Interviewer: How does an antibody hold a site where greasy loop residues lie beside charged glutamates and an arginine? The target is a ketosteroid isomerase family protein from Cyanophyceae.

Its sequence is: MTIANTEHSRITIEGIDEPTISRYFETLNAGEFGQTAGLFAESGTLIAPFEEGVTGREAIEAYLSEEAKGLIAFPRQGTREVFEDGSLQIVVVGKVQTPLFTVNVEWTFRLTPAGQIESVTVKLLANPRELLNLRQFA

The starting antibody Fv is: VH: QVQLVQSGAEVKKPGASVKVSCKAFGYTFTDYLIHWVRQAPGQGLEWVGWINPDSGITNYAQKFQGRVTMTRDTSISTAYMELSRLRSDDTAVYYCARMDLYYLALDIWGQGTMVTVSS VL: DIQMTQSPSSVSASVGDRVTIACRASESVQIFFNWYQQRPGKAPQLLIYARKQLQSGVPSRFSGSGSGTDFTLTINSLQPEDFATYYCQQVLQIPLTFGGGTKLEIK

The predicted pose of the binder on its target:
């Protein structure tokens, strides 16, 4: 059935127009983690900060439901590289708003030629200025 | 090498104010938050608040709001906590500690400053 | 506010023993969870951050485990310097809160 969209669910990333990447952030921010996991290849892997990788759509959905609730990503810009086999590496930089802080983040996506997420690695980038979002989220 | 050094013990009467200093050594002072944590004798740890030394922005636990002021002087890499209208249950060791912004943890602590409030 | 409840409040053990210390949060704290060690008369020291990551210089006999609301600190083969009070802490939301502490004493 038609999903009710809000105009604020759409995400534009400077330098990146791959729809899979935009949908990753849109679904993640909406808390629709089954849809986020569905963007991965069957054996796709999510590597969150300080964690070992989580492989497979079911495991990724469970992980996000437990660990990403209440986090809001603000991707700003990215670059892409196309490999000989048609696969892509996409690096996005931006911010994540946690309940306590806003932190700089780098996402490194690897996409299959079909546009599925083979892997995404999420790294925190320390930056004292980005800790100025001091609002408590209850 | 990385170190936080606090001012000495204070004895105060109820109703007075106390100002504790915390001087940073061996790192870029403005790159880390400074938290204040207190510990009453024989008790656990209680968070008082933090200051961002770069911006001067503060956040205080609600129970201290209106009585605590946190400031800093970046020219001497020093943070301050002032607590006013002291009462006997403010008797505690007051620690400053820096927050490692990558790990979100209090990785370096000062030695503590005993504040005793007695009539 | 998120309450952090430690158990036990104290434990007696011998050098060489294995000890576990529990911490329960009143709601999920996700990865935003730390452990500290406080030796008598000293300031606390960071032991574990992000649930199970050992701070630099911390011996491998220390380990952290758990997720969500239930966390455990394990100390394998206790050494004399491990007799201290241990505190858990959540850093998910303000006010930052600590557990009540677990005092580890020589038997």
């Amino acid at each position: 059935m038609t999903i009710a969209n809000t105009e604020h669910s759409r995400i534009t990333i400077e330098g990146i127009d791959e729809p899979t990447i935009s949908r990753y952030f849109e679904t993640l921010n909406a808390g629709e983690f089954g849809q986020t996991a569905g963007l991965f290849a069957e054996s796709g892997t999510l590597i969150a900060p300080f964690e070992e990788g989580v492989t497979g759509r079911e495991a990724i959905e469970a992980y996000l439901s437990e660990e990403a609730k209440g986090l809001i990503a603000f991707p700003r810009q990215g670059t892409r590289e196309v490999f000989e086999d048609g696969s892509l590496q996409i690096v996005v930089v931006g911010k994540v708003q946690t309940p306590l802080f806003t932190v700089n983040v780098e996402w490194t996506f690897r996409l299959t030629p079909a546009g599925q997420i083979e892997s995404v690695t999420v790294k925190l980038l320390a930056n004292p200025r980005e800790l100025l979002n001091l609002r408590q989220f209850a | 090498q990385v170190q936080l050094v606090q001012s000495g013990a204070e004895v105060k009467k109820p109703g007075a104010s106390v100002k504790v200093s915390c001087k940073a050594f061996g790192y870029t002072f403005t790159d880390y938050l400074i938290h204040w944590v207190r510990q009453a004798p024989g008790q656990g740890l209680e968070w008082v608040g933090w200051i961002n030394p770069d911006s001067g922005i503060t956040n205080y636990a609600q129970k201290f709001q209106g009585r605590v002021t946190m400031t800093r002087d970046t020219s001497i890499s020093t943070a301050y906590m002032e607590l006013s209208r002291l009462r006997s249950d403010d008797t505690a060791v007051y620690y400053c500690a820096r927050m490692d912004l990558y790990y979100l943890a209090l990785d370096i602590w000062g030695q503590g400053t005993m504040v005793t409030v007695s009539s | 506010d998120i309450q952090m409840t430690q158990s036990p409040s104290s434990v007696s053990a011998s050098v060489g023993d294995r000890v576990t210390i529990a911490c329960r949060a009143s709601e999920s704290v996700q990865i935003f969870f730390n452990w500290y060690q406080q030796r008598p008369g000293k300031a606390p020291q960071l032991l574990i951050y992000a649930r199970k990551q050992l701070q630099s210089g911390v011996p491998s006999r220390f380990s952290g485990s758990g997720s969500g609301t239930d966390f455990t600190l394990t100390i394998n083969s206790l050494q004399p310097e491990d007799f201290a009070t241990y505190y858990c802490q959540q850093v998910l939301q303000i006010p930052l809160t600590f557990g009540g502490g677990t005092k580890l004493e020589i038997k």

Designer: It has to cover the nonpolar side chains while leaving the charges with water or a partner. Every structure and binding outcome here is a computer prediction, not a measurement. H: and L: mark the antibody's heavy and light chains, each numbered sequentially, and target residues have no prefix. Each design is compared with the parent, the best one so far.

Interviewer: What does H:Tyr102 to Arg do in CDR-H3?

Designer: Computed binding goes up, and this becomes the parent. The tyrosine lies against Phe50, Leu124 and Ala126, whereas arginine lies along Leu125 and Ala126. The antibody shifts, bringing H:Leu101 onto Val103 and giving up light-chain contacts with Lys69 and Glu51. Arginine forms no salt bridge, so the benefit may come from the new seating.

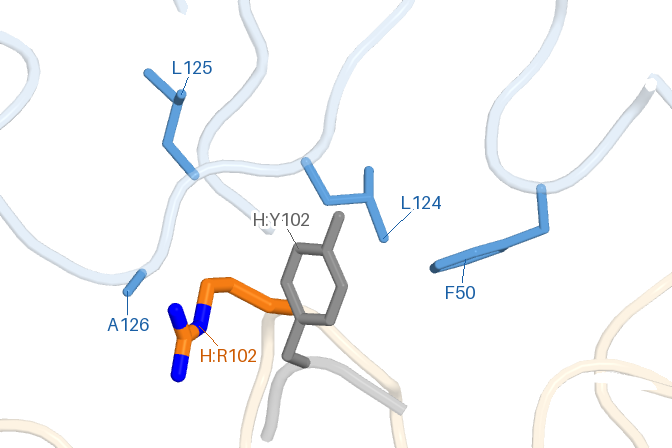
H:Tyr102 to Arg, with the old side chain gray, the new one orange, and target residues Phe50, Leu124, Leu125 and Ala126 blue. Only one of the repeated predictions is pictured each time, with dashes for its possible hydrogen bonds; the text counts only contacts that most of the models share.

Interviewer: And L:Tyr49 to Val, in the framework?

Designer: It is predicted to bind far worse. Tyrosine rests against Phe50, while valine finds no lasting partner, probably because it is too short. L:Ile31 picks up Phe50 and Glu51, but that does not compensate.

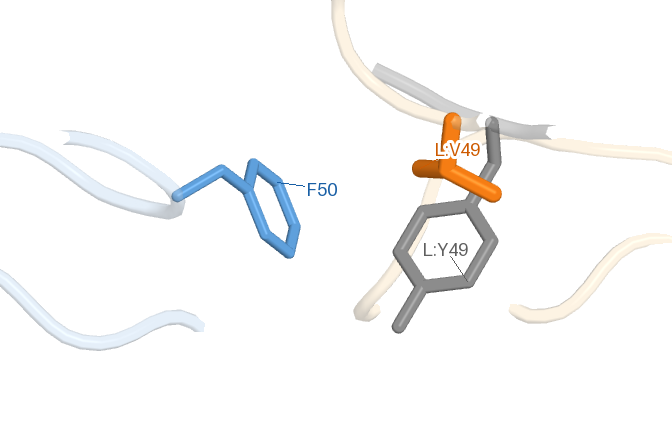
L:Tyr49 to Val beside the target's Phe50.

Interviewer: How about H:His35 to Ser in CDR-H1, with L:Leu96 to Met in CDR-L3?

Designer: The pair comes out ahead in the prediction, and both are carried forward. Serine gives up the histidine's contact with Phe101, and methionine meets Leu100 as leucine does. Elsewhere, H:Thr30 gains a hydrogen bond to Arg129 and L:Gln93 reaches Pro99, while H:Tyr103 eases off Phe50. Neither replacement can be credited alone.

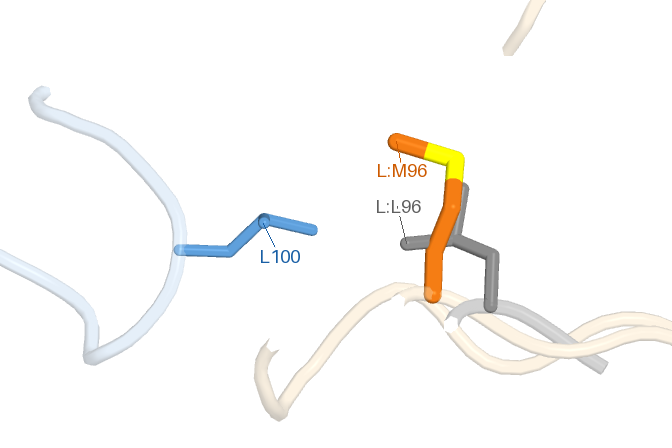
L:Leu96 to Met next to the target's Leu100.

Interviewer: What happens with H:Leu101 to Val, in CDR-H3?

Designer: Computed binding drops sharply. Both residues touch Phe101, but valine trades Val103 for Leu131 and Leu132. Contacts with Leu124, Leu71 and Pro99 are lost elsewhere, suggesting that leucine's length helps seat both chains.

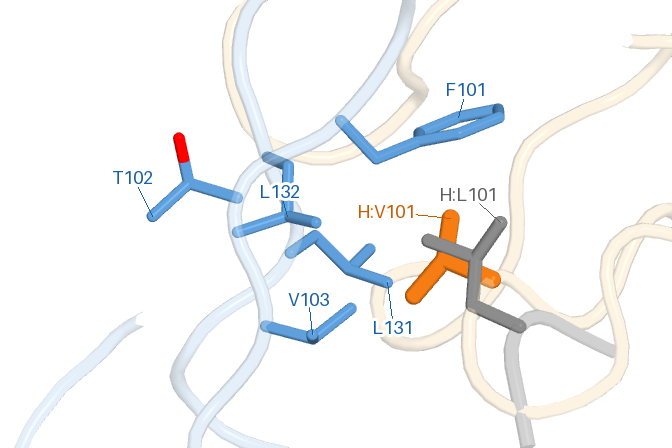
H:Leu101 to Val among target residues Phe101, Val103, Leu131 and Leu132.

Interviewer: Take H:Arg102 to Gln together with L:Gln30 to Gly, in CDR-L1.

Designer: That design falls far behind in the prediction. In the parent, arginine contacts Leu125 and Ala126, and L:Gln30 lies against Glu67 and hydrogen-bonds to its backbone. The new design has no reliable modelled placement, so its contacts cannot tell us which replacement matters.

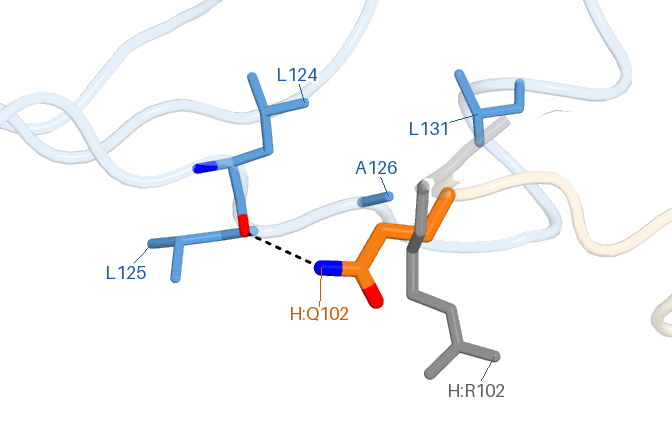
H:Arg102 to Gln with target residues Leu124, Leu125, Ala126 and Leu131.

Interviewer: What about H:Tyr103 to Ala in CDR-H3, plus L:Leu92 to Trp in CDR-L3?

Designer: Predicted binding is much weaker. Tyrosine only grazes Phe50, and alanine holds nothing. Tryptophan keeps leucine's Pro99 contact and adds Gly70, Leu71, Thr98 and a main-chain hydrogen bond with Leu100. However, Arg129 loses its hydrogen bond with H:Thr30 and its salt bridge with H:Asp31, and the L:Gln30 hydrogen bond moves from Glu67 to Lys69. Those polar changes may outweigh the added packing.

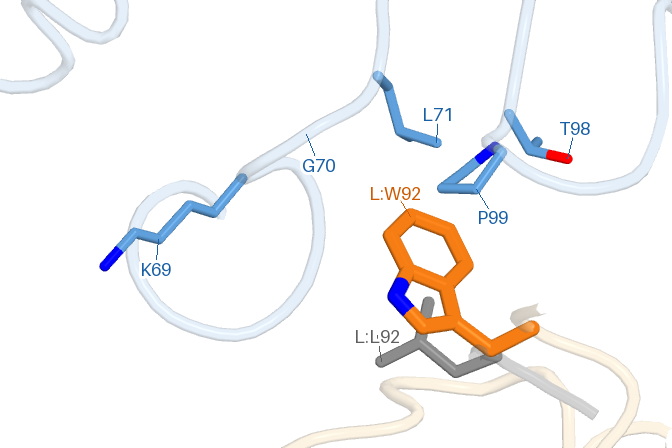
L:Leu92 to Trp near target residues Gly70, Leu71, Thr98 and Pro99.

Interviewer: And H:Arg102 to Leu on its own?

Designer: Computed binding goes down a long way. Leucine touches Leu124 instead of Leu125 and Ala126. Both links to Arg129 disappear, and H:Met99 leaves Phe101. Hydrophobicity alone seems a poor substitute for arginine's long, flexible side chain.

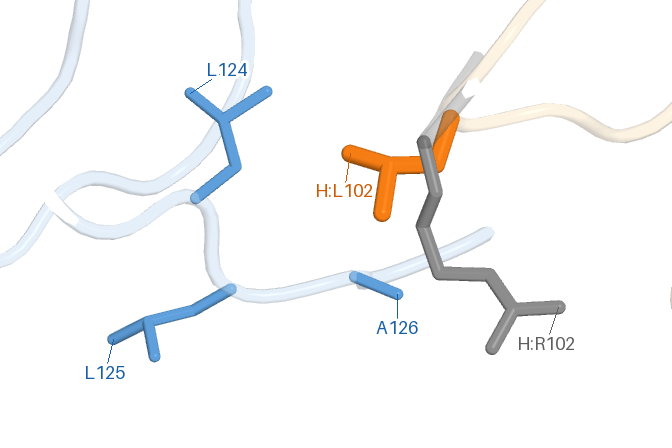
H:Arg102 to Leu alongside target residues Leu124, Leu125 and Ala126.

Interviewer: In CDR-H2, how does H:Trp50 to Leu fare?

Designer: It is predicted to bind much worse. Tryptophan hydrogen-bonds to the backbone of Leu100, whereas leucine's side chain has no donor and makes no stable contact. Contacts with Arg129, Leu124 and Pro99 also go, so the large ring may steady the wider interface.

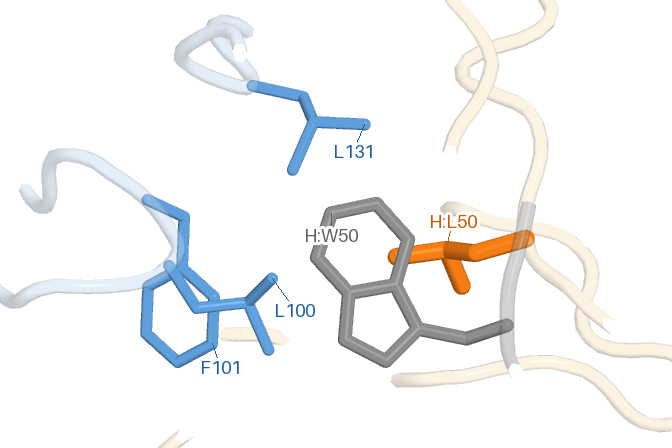
H:Trp50 to Leu with target residues Leu100, Phe101 and Leu131.

Interviewer: What of L:Ile94 to Pro and L:Met96 to Val, both in CDR-L3?

Designer: This design is predicted to bind better and becomes the parent. Both positions keep Leu100, and proline adds Pro99. H:Trp50 now packs against Leu100, H:Leu33 against Phe101 and H:Asp31 against Asn127, though H:Thr30 loses its hydrogen bond. Proline may stiffen the loop in a suitable shape, but its effect cannot be separated from valine's.

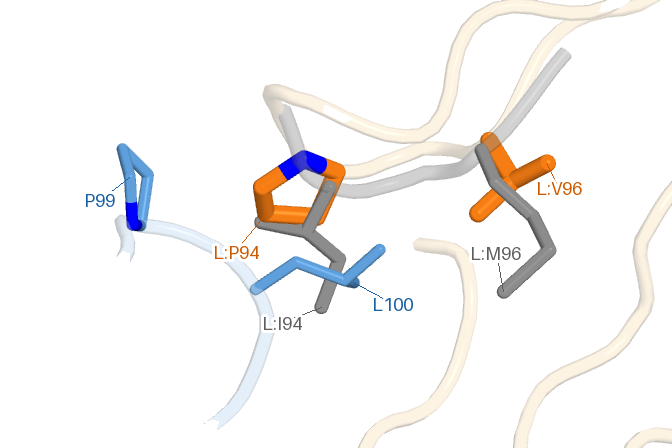
L:Ile94 to Pro and L:Met96 to Val beside the target's Pro99 and Leu100.

Interviewer: And in CDR-H1, H:Asp31 to His with H:Leu33 to Tyr?

Designer: Computed binding is essentially unchanged, so the parent stays. Histidine keeps Asn127 but loses the salt bridge to Arg129, and tyrosine takes over leucine's contact with Phe101. Either both replacements matter little or their effects cancel.

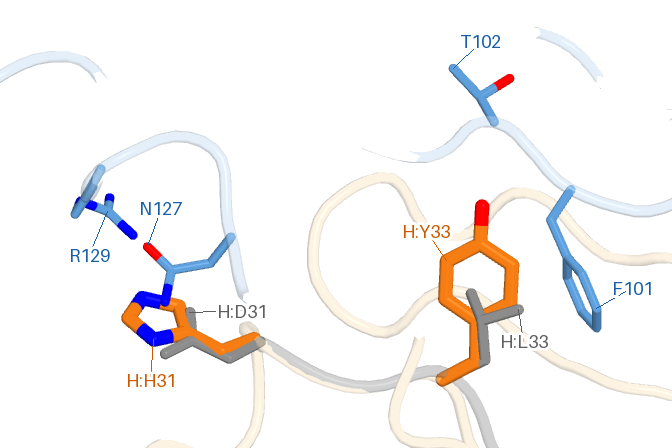
H:Asp31 to His and H:Leu33 to Tyr near target residues Phe101, Asn127 and Arg129.

Interviewer: Suppose H:Leu104 to Val, in CDR-H3, comes with L:Pro94 to Ile.

Designer: The prediction puts that far behind. Valine keeps Phe101 but loses Leu124, and isoleucine keeps Leu100 but loses Pro99. The antibody shifts, also shedding contacts with Asn127 and Val103 and a hydrogen bond to Glu67. Each parent residue spans two target residues, which may help fix the orientation.

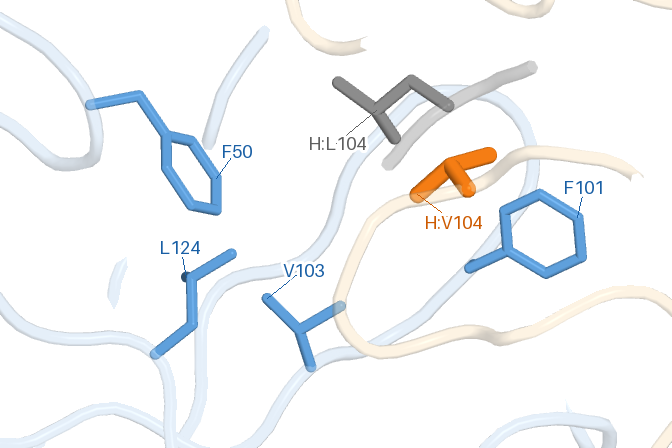
H:Leu104 to Val among target residues Phe50, Phe101, Val103 and Leu124.

Interviewer: How does H:Arg102 to Asp combine with H:Leu104 to Phe?

Designer: Computed binding goes down. Aspartate only brushes Phe50 and the stretch from Leu124 to Ala126, losing arginine's firmer contacts. Phenylalanine keeps Phe101 and Leu124 and adds Val103, but H:Leu101 moves from Val103 to Leu131, so the ring may simply displace a neighbour.

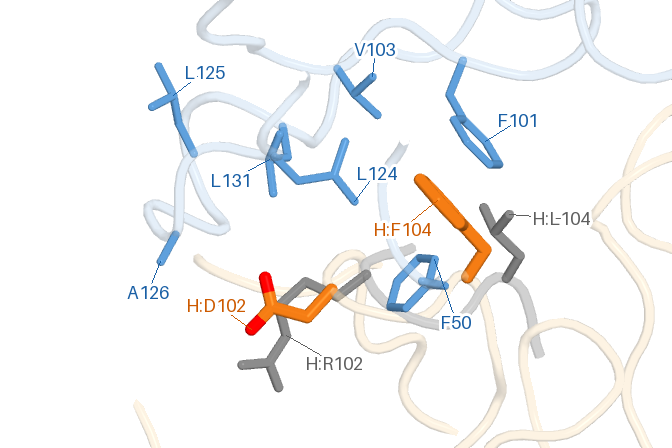
H:Arg102 to Asp and H:Leu104 to Phe with target residues Phe101, Val103, Leu124, Leu125 and Ala126.

Interviewer: What about H:Leu33 to Val with L:Pro94 to Met?

Designer: It comes out behind in the prediction. Valine loses Phe101, and methionine holds Leu100 without Pro99. L:Ile31, L:Gln93 and L:Val96 lose packing too, consistent with a looser fit over the nonpolar surface.

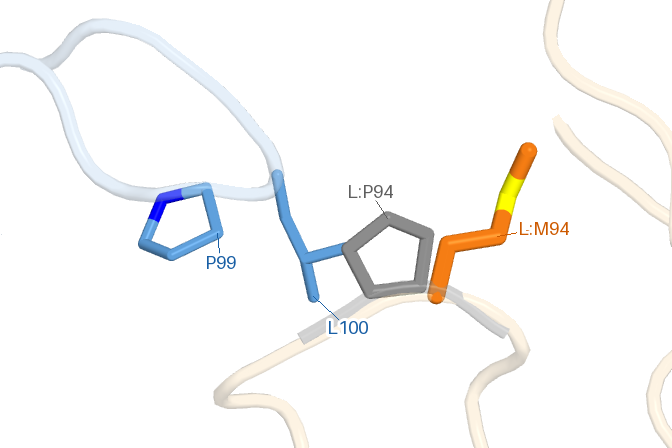
L:Pro94 to Met next to the target's Pro99 and Leu100.

Interviewer: And L:Ile31 to Tyr in CDR-L1, with L:Arg51 to Asn in CDR-L2?

Designer: Predicted binding falls steeply. Tyrosine keeps Phe50 and adds Pro49, but isoleucine's backbone hydrogen bond to Glu67 is gone. Arginine forms salt bridges with Glu51 and Glu67, and the short, neutral asparagine engages neither. Lost charge pairing is a plausible cause, although the replacements are not separated.

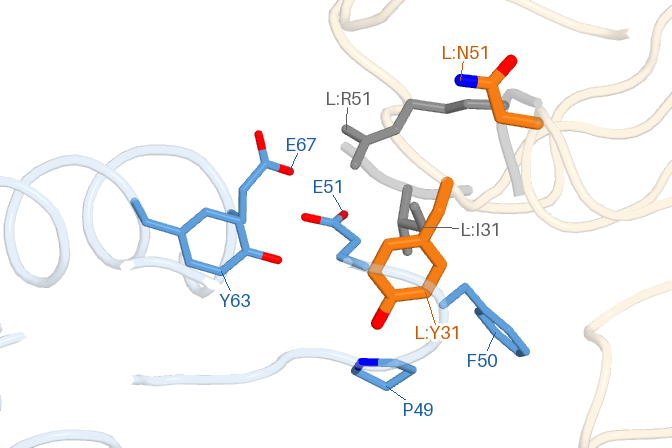
L:Ile31 to Tyr and L:Arg51 to Asn near target residues Pro49, Phe50, Glu51 and Glu67.

Interviewer: Which design ranks highest overall?

Designer: The one carrying H:Ser35, H:Arg102, L:Pro94 and L:Val96. It is predicted to bind far better than the start, with a confidently modelled interface.

Its sequence is: VH: QVQLVQSGAEVKKPGASVKVSCKAFGYTFTDYLISWVRQAPGQGLEWVGWINPDSGITNYAQKFQGRVTMTRDTSISTAYMELSRLRSDDTAVYYCARMDLRYLALDIWGQGTMVTVSS VL: DIQMTQSPSSVSASVGDRVTIACRASESVQIFFNWYQQRPGKAPQLLIYARKQLQSGVPSRFSGSGSGTDFTLTINSLQPEDFATYYCQQVLQPPVTFGGGTKLEIK

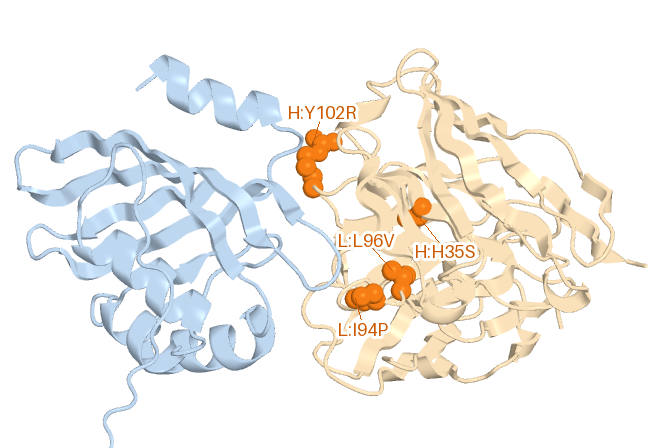
The whole final complex, with the target pale blue, the binder pale orange and side chains that differ from the start as orange spheres.

Interviewer: So what does this target want from a binder?

Designer: The predictions favor a close nonpolar fit around Pro99, Leu100 and Phe101. Single replacements support tryptophan at H:50 and leucine at H:101 there, along with tyrosine at L:49 against Phe50 and arginine at H:102 along Leu125 and Ala126. Paired replacements point less certainly to leucine at H:104, proline at L:94, valine at L:96, and arginine at L:51 to meet the two glutamates.

The predictions disfavor trimming H:Trp50, H:Leu101, H:Arg102 or L:Tyr49, and gaining local bulk while polar links are lost. Here a new contact is best judged by what the rest of the interface gives up alongside it.